The target was DELTA-actitoxin-Aeq1c-like, from Percomorphaceae.

Target sequence: MSIPTHRQCTIEIQNKCSVYVLCNPHVHTVSGSCEKPLAPTLSPSESGSALFIKTPHTACGSVGVFTYDLHNISADTFGGRIAVMFSVPYDFNFYSNWYGVGVFGLDRQCGKQLFEQMYNNAERGFVRGKAKGPSLTHKGSGVTVRATMSDSYQPVMKVQVSDN

Starting binder sequence: DKEVEKLALRLRKLGKKYQDAGYISAFQFVDQRVAELLAAGELNEKTAKEVEKEGEKLAKEDEKKNKELAENQ

The predicted pose of the binder on its target:
């Protein structure tokens, strides 16, 4: 019996900041891999995309978290780290897509603990929700991160980062 | 045939409960394992009970972890 459907998450990121370049991307995949990588930098007004896919020939979804640092070039300082979590389960017919966005300090490592925190809790520093639910807005230190995620087996997640 | 469909639904409902509760390890296990068993033609009452048992073990671990995260916030 074949595994009939492809699971993936397309990320579209828009940097609406005037102050920050998004840089130093890091990715942690829980399930699947990154087919189209995150842009190394996104300057003010730039947009980029990435694609995360399931592992072929497995009964797994597309699940992970990634981060960008917020670099204020004129001051040569960092305003923190944005994080984006996504979870596209294998059995989309019965389960929900979940996603989350947050702003953290530069000491927050993009790894298993960050993913588990963002998936399990709507706590300080991030918000999470179902793709079916309302859009997400997280006002962090210096920036606001807004996101939506389509409710499909191949969702498009749209992320906006803007100055406060 | 119908028995397999009933077993799959039973396990998928359990997975949904885990997902809604934020029990990530239990949910991911059930999502993956049910699909594997269906693909192999190995879903029956015995294997379904094994999924439920392992899922519940993982759910208890998830619940403990989630409580610890909430207490540290």
């Amino acid at each position: 019996m074949s595994i009939p459907t492809h699971r993936q998450c397309t990320i579209e990121i828009q940097n609406k900041c005037s102050v920050y370049v998004l840089c130093n991307p890091h990715v942690h995949t829980v399930s699947g891999s990154c087919e189209k990588p995150l842009a190394p930098t996104l300057s003010p007004s730039e947009s980029g995309s990435a694609l995360f896919i399931k592992t072929p020939h497995t009964a797994c979804g597309s699940v992970g978290v990634f981060t960008y640092d917020l670099h204020n070039i004129s001051a040569d300082t960092f305003g923190g780290r944005i994080a984006v979590m996504f979870s596209v389960p294998y059995d989309f017919n019965f389960y929900s897509n979940w996603y989350g966005v947050g702003v953290f300090g530069l000491d927050r490592q993009c790894g298993k603990q960050l993913f588990e925190q963002m998936y399990n809790n709507a706590e300080r520093g991030f918000v999470r929700g179902k793709a079916k639910g309302p859009s997400l807005t997280h006002k962090g230190s210096g920036v606001t991160v807004r996101a939506t995620m389509s409710d499909s087996y191949q969702p498009v997640m749209k992320v906006q980062v803007s100055d406060n | 045939d119908k028995e397999v469909e009933k077993l799959a639904l039973r396990l998928r409902k359990l997975g949904k409960k885990y997902q809604d509760a934020g029990y990530i390890s239990a949910f991911q296990f059930v999502d993956q394992r049910v699909a594997e068993l269906l693909a192999a033609g190995e879903l029956n009452e015995k294997t379904a009970k094994e999924v439920e048992k392992e899922g519940e073990k993982l759910a208890k671990e998830d619940e403990k972890k989630n409580k610890e995260l909430a207490e540290n916030q």

All structures and mutation effects described here were inferred from computer predictions rather than measured.

The first variant carried S25->W, in the binder's helix 2, where the serine had no steady contact with the target. The mutation was expected to enhance affinity greatly, and this variant became the running best. W25 packed against target V30, K112 and E116 and hydrogen bonded to E116. The large indole probably reached a surface that serine could not, offering both a nonpolar face and a hydrogen bond donor.

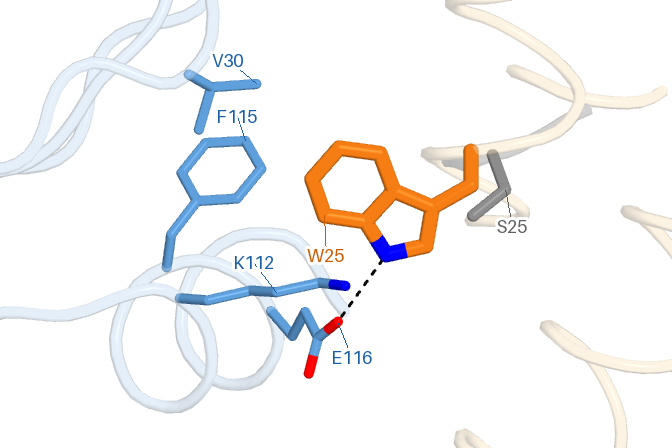
S25->W near target V30, K112, F115 and E116, with the old side chain in gray, the new one in orange and target residues in blue. In every panel, a dashed line is a polar contact in that particular model; the description keeps to bonds found in a majority of the models.

F27->W and D31->L were made together in helix 2. Binder F27 had rested on target P89 and Y95, while D31 had packed on Y90 and Y95 and hydrogen bonded to the backbone of Y90 and D91. This variant was predicted to bind far more weakly and was dropped. It could not be placed reliably on the target. Leucine cannot make the aspartate's hydrogen bonds, and tryptophan may have been too bulky, but the two effects could not be separated.

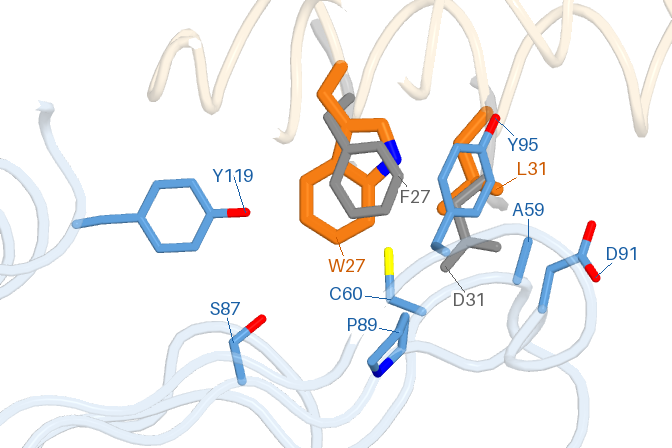
F27->W and D31->L, with target P89, D91 and Y95 among the residues drawn.

Another helix 2 pair was I24->Y and D31->E. Binder I24 had touched target F115 and Y119, and D31 had held the backbone of target Y90 and D91. The pair was expected to help, and both mutations entered the running best. Y24 kept the old contacts and added target V30 and V63. E31 kept the backbone hydrogen bonds and added packing on P89, although binder Q32 lost its packing on target A59. Fuller coverage of a hydrophobic patch and a longer acidic side chain could each have contributed.

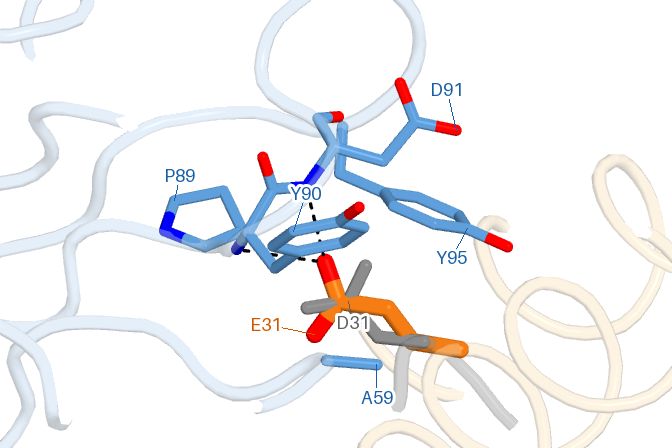
D31->E beside target A59, P89, Y90, D91 and Y95.

Y24->F removed the hydroxyl from the binder ring that lay against target V30, V63, F115 and Y119. Predicted affinity was essentially unchanged, and the tyrosine stayed. F24 touched the same residues, and binder Q28 picked up a hydrogen bond to target S31. The ring, more than its hydroxyl, appeared to be what this patch used.

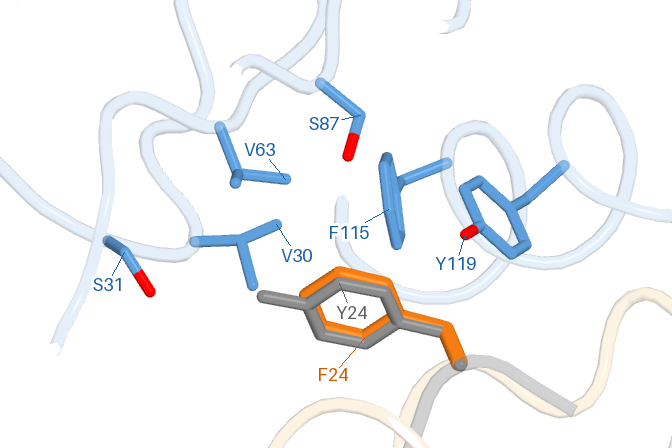
Y24->F among target V30, S31, V63, S87, F115 and Y119.

W25->T put a small polar residue in place of the binder indole that packed on target V30 and K112 and hydrogen bonded to E116. The result was expected to be a weaker binder, so W25 was retained. T25 made no lasting contact, and a backbone hydrogen bond between binder N66 and target N120 also disappeared. Like the original serine, threonine was probably too short to reach.

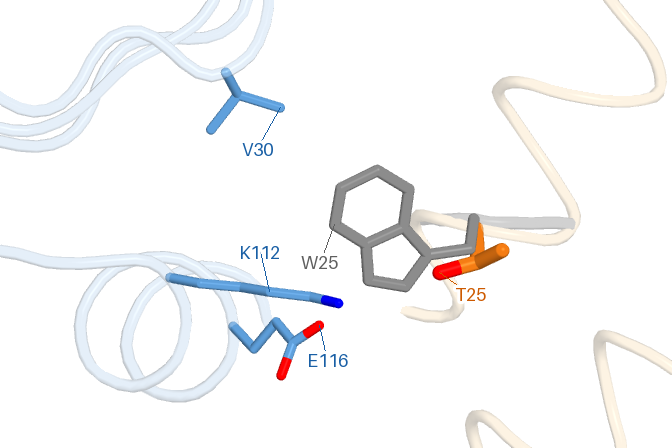
W25->T facing target V30, K112 and E116.

Q19->Y, in helix 1, was combined with F27->W. Binder Q19 had packed on target S96 and W98 and hydrogen bonded to the S96 backbone, and F27 had sat on P89 and Y95. Together the mutations were expected to hurt badly, and neither was kept. The prediction gave no trustworthy arrangement of the complex. Both variants containing W27 had now behaved this way, which cast suspicion on its bulk, though it was never tested alone.

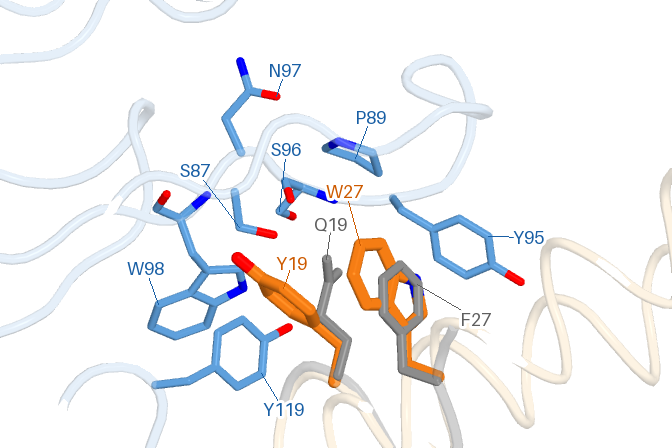
Q19->Y and F27->W laid onto the earlier design's pose, near target P89, Y95, S96 and W98.

In helix 3, K65->Y replaced a binder lysine that packed on target E116 and formed a salt bridge with it, while also lying near the like charge of target K112. This was expected to reduce affinity, and the running best stood. Y65 still packed on E116 and hydrogen bonded to it, but the charge pairing was gone. Binder R12, N66 and L69 also lost contacts with target Y95, N120 and E116, respectively. The salt bridge was probably worth more than any relief from repulsion by K112.

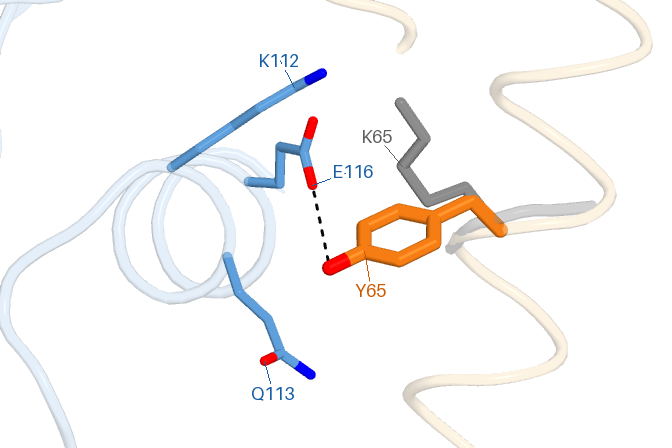
K65->Y beside target K112, Q113 and E116.

Q28->L and A35->I both lay in helix 2, where binder Q28 had only grazed target C60 and A35 had packed on Y90. The variant was predicted to bind more tightly and became the running best. I35 spread across target A59, Y90 and D91, whereas L28 had no consistent contact. Elsewhere, binder Q19 traded packing on target S96 for Y95, E31 moved against D91, R12 lost its salt bridge with D91, and K16 was no longer near the like charge of K130. The added packing at position 35 was a plausible cause, but an indirect effect of leucine, such as steadying the helix, could not be excluded.

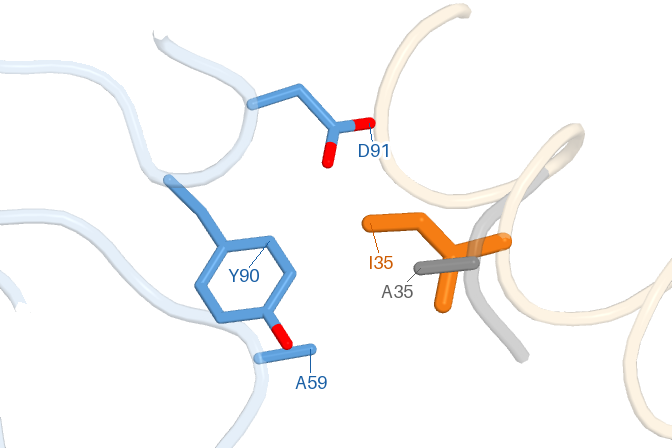
A35->I next to target A59, Y90 and D91.

R12->V in helix 1 was paired with E31->H. Binder R12 had packed on target F94 and Y95, and E31 had packed on D91 and Y95 while hydrogen bonding to the backbone of Y90 and D91. A much weaker binder was expected from this pair, and it was set aside. V12 still touched both aromatic residues, but H31 kept only the backbone bond to Y90. Binder Q32 also lost a hydrogen bond to the target A59 backbone, and I35 lost contact with D91. A poorer grip on this target loop may have been responsible, though the valine could have shared in the loss.

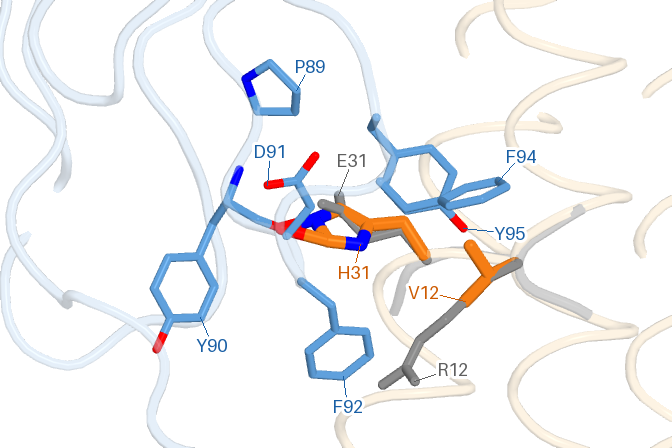
R12->V and E31->H near target P89, Y90, D91, F92, F94 and Y95.

Q19->Y was tried again, with V30->L in the binder's helix 2. Binder Q19 had packed on target Y95 and W98 and made backbone hydrogen bonds with S96 and R128, while binder V30 had only brushed Y95. Affinity was expected to fall sharply, so the running best did not change. Y19 nevertheless made many contacts, including hydrogen bonds to target S87 and packing on P89 and Y119, and L30 had no stable partner. Binder F27 lost P89 and I35 lost D91. The tyrosine may have crowded its neighbors, but the contacts did not clearly explain so large a loss.

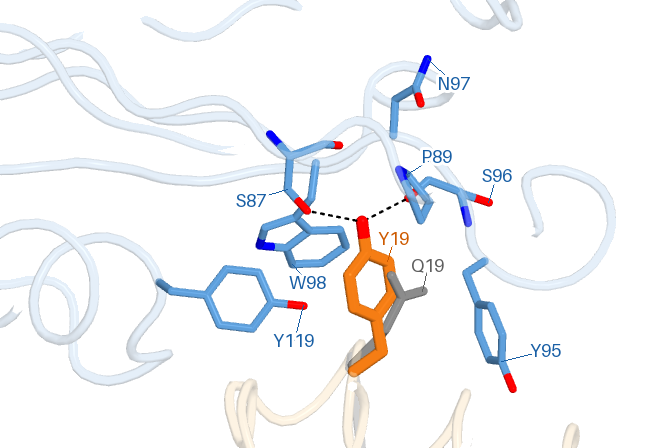
Q19->Y among target S87, P89, Y95, S96, N97, W98 and Y119.

F27->L and K65->F altered the binder ring on target P89 and Y95 and the lysine paired with target E116. The combination was predicted to bind much more weakly and was not carried forward. L27 reached only Y95, and F65 packed on E116 without a salt bridge. Binder R12 and I35 also lost packing on target Y95 and D91, respectively. Losing the charge probably contributed, as with Y65, and the smaller leucine may have added to the cost.

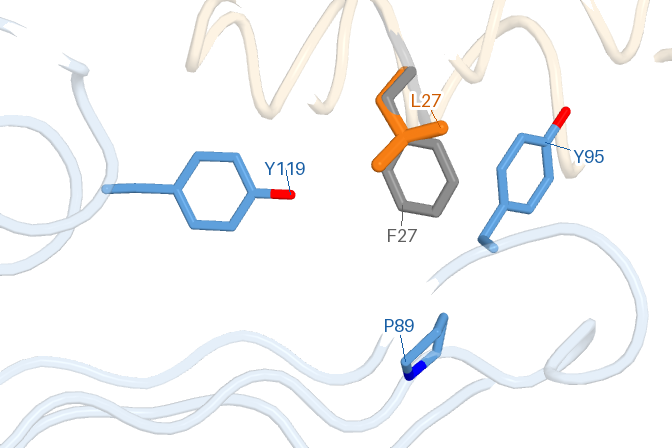
F27->L near target P89, Y95 and Y119.

G15->L and K16->V changed adjacent residues in helix 1. Binder G15 had lightly touched target Y95, and K16 had packed against it. These mutations were expected to hurt severely, and both were discarded. No dependable binding mode emerged, so any explanation was tentative. Leucine may have filled space that Y95 needed, while valine is shorter than lysine and less suited to a helix.

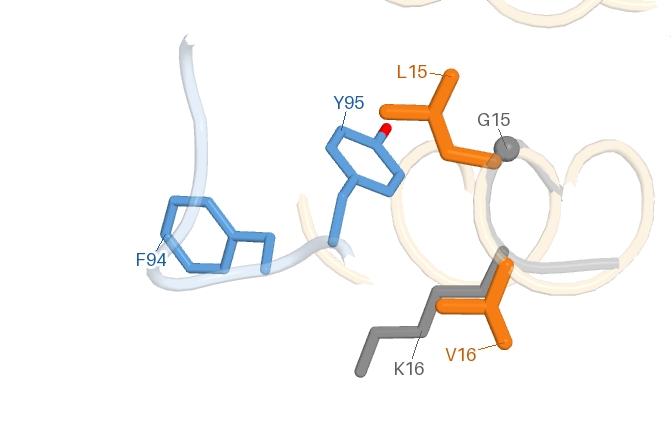
G15->L and K16->V laid onto the earlier design's pose, beside target F94 and Y95.

I35->M was combined with Q73->W in the loop at the binder's C terminus. I35 had packed on target A59, Y90 and D91, and Q73 had hydrogen bonded to R108 and Q117 and packed on the latter. The pair was expected to make little difference to affinity, and the running best was kept. M35 no longer reached A59. W73 lay against target F104, R108, Q117, R124 and G125, exchanging the old hydrogen bonds for one to the R124 backbone. Gains and losses may have canceled, or neither mutation mattered much.

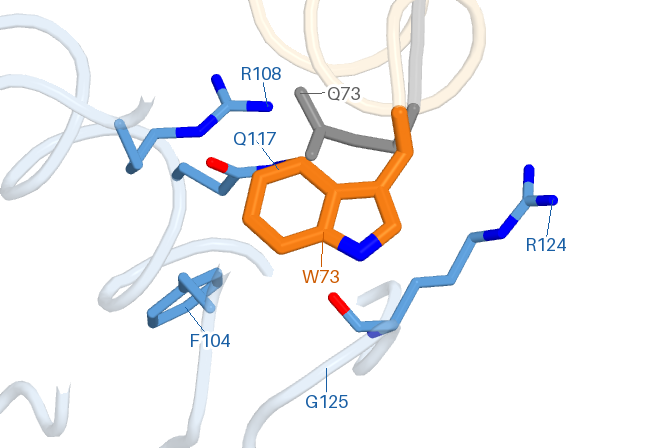
Q73->W near target F104, R108, Q117, R124 and G125.

W25->N replaced the binder tryptophan that covered target V30, K112 and E116 and hydrogen bonded to E116. Weaker binding was predicted, and the tryptophan remained. N25 preserved the hydrogen bond but none of the packing, and binder L69 lost its contact with E116. Taken with serine and threonine, this suggested that the indole's broad surface mattered and that the hydrogen bond alone was not enough.

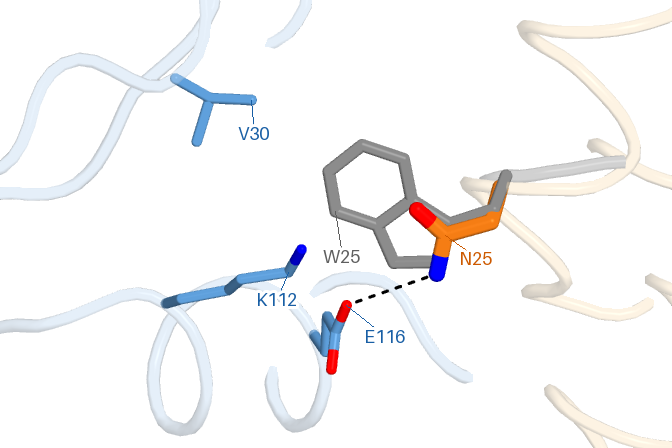
W25->N facing target V30, K112 and E116.

E31->D restored the starting residue in place of the binder glutamate that bonded to the backbone of target Y90 and D91 and packed on D91 and Y95. The reversal was expected to reduce affinity greatly and was rejected. D31 lost those hydrogen bonds yet stayed near the negative charge of D91. Binder I35 lost D91 as well, and R12 regaining its salt bridge did not compensate. Aspartate had reached this backbone in the starting design, so the need for glutamate's extra length probably depended on the mutations made since.

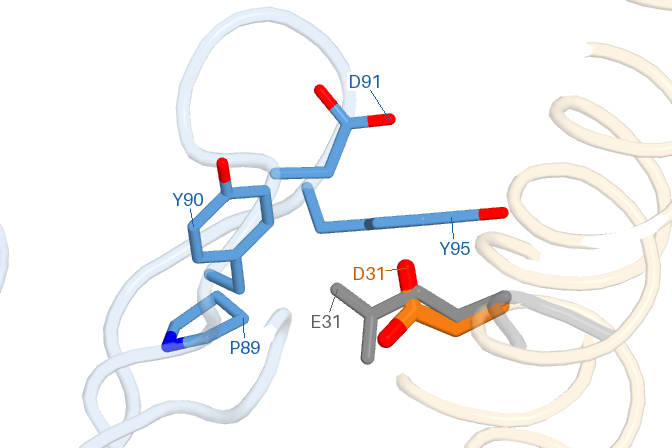
E31->D beside target P89, Y90, D91 and Y95.

E31->Y put an aromatic ring in place of the same binder glutamate, which bonded to the target Y90 and D91 backbone but sat close to the charge of D91. This variant was expected to be a far weaker binder, leaving the running best in place. Y31 packed on Y90, D91 and Y95 but hydrogen bonded to the A59 backbone instead. Binder F27, Q32 and I35 lost contacts with target P89, A59 and Y90, respectively. Removing the repulsion apparently could not offset the lost hydrogen bonds and disturbed packing.

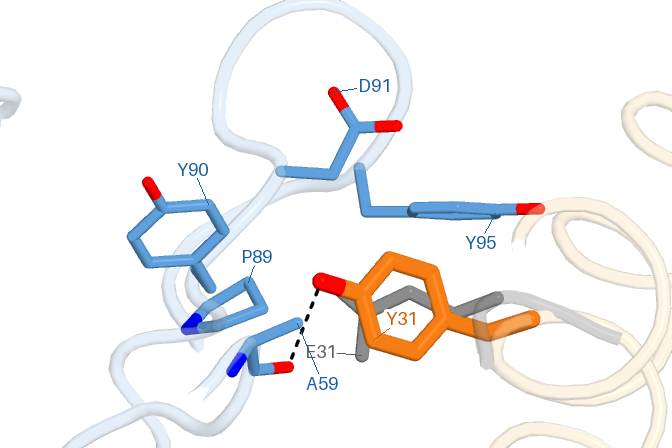
E31->Y among target A59, P89, Y90, D91 and Y95.

The overall best design carried I24->Y, S25->W, Q28->L, D31->E and A35->I, all in helix 2. It had a confidently modelled interface and was predicted to bind far more tightly than the starting design.

Final binder sequence: DKEVEKLALRLRKLGKKYQDAGYYWAFLFVEQRVIELLAAGELNEKTAKEVEKEGEKLAKEDEKKNKELAENQ

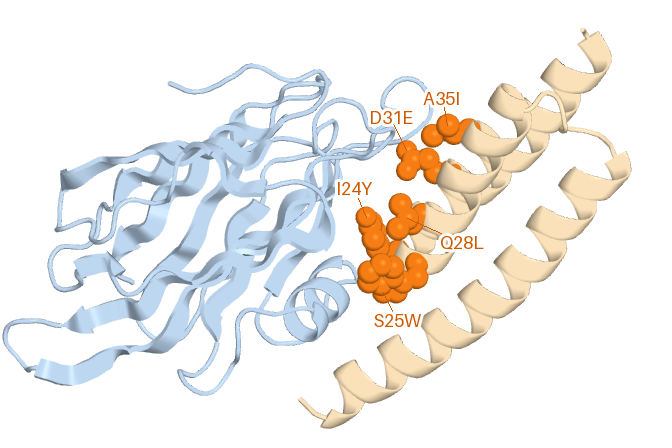
The whole final complex, with the target in pale blue, the binder in pale orange and the side chains that differ from the start as orange spheres.

For this target, the predictions favored an interface centered on the binder's helix 2. Position 25 did best with tryptophan covering target V30, K112 and E116, and less well with small polar residues. Position 24 accepted either tyrosine or phenylalanine against target V30, V63, F115 and Y119. Position 31 called for glutamate, reaching the backbone of target Y90 and D91, and aspartate or tyrosine there carried a large predicted cost. In helix 3, lysine at 65, paired with target E116, was preferred to an aromatic ring.

Other preferences rested on paired mutations and were less certain. The predictions favored phenylalanine at binder position 27 against target P89 and Y95, and a sizable hydrophobic residue at 35 against Y90, accompanied by L28. They also favored keeping binder R12, G15, K16 and Q19 along the target stretch from F94 to W98. Combinations that added bulk at 15, 19 or 27, or put leucine or histidine at 31, were best avoided, and extra contacts alone did not ensure tighter predicted binding.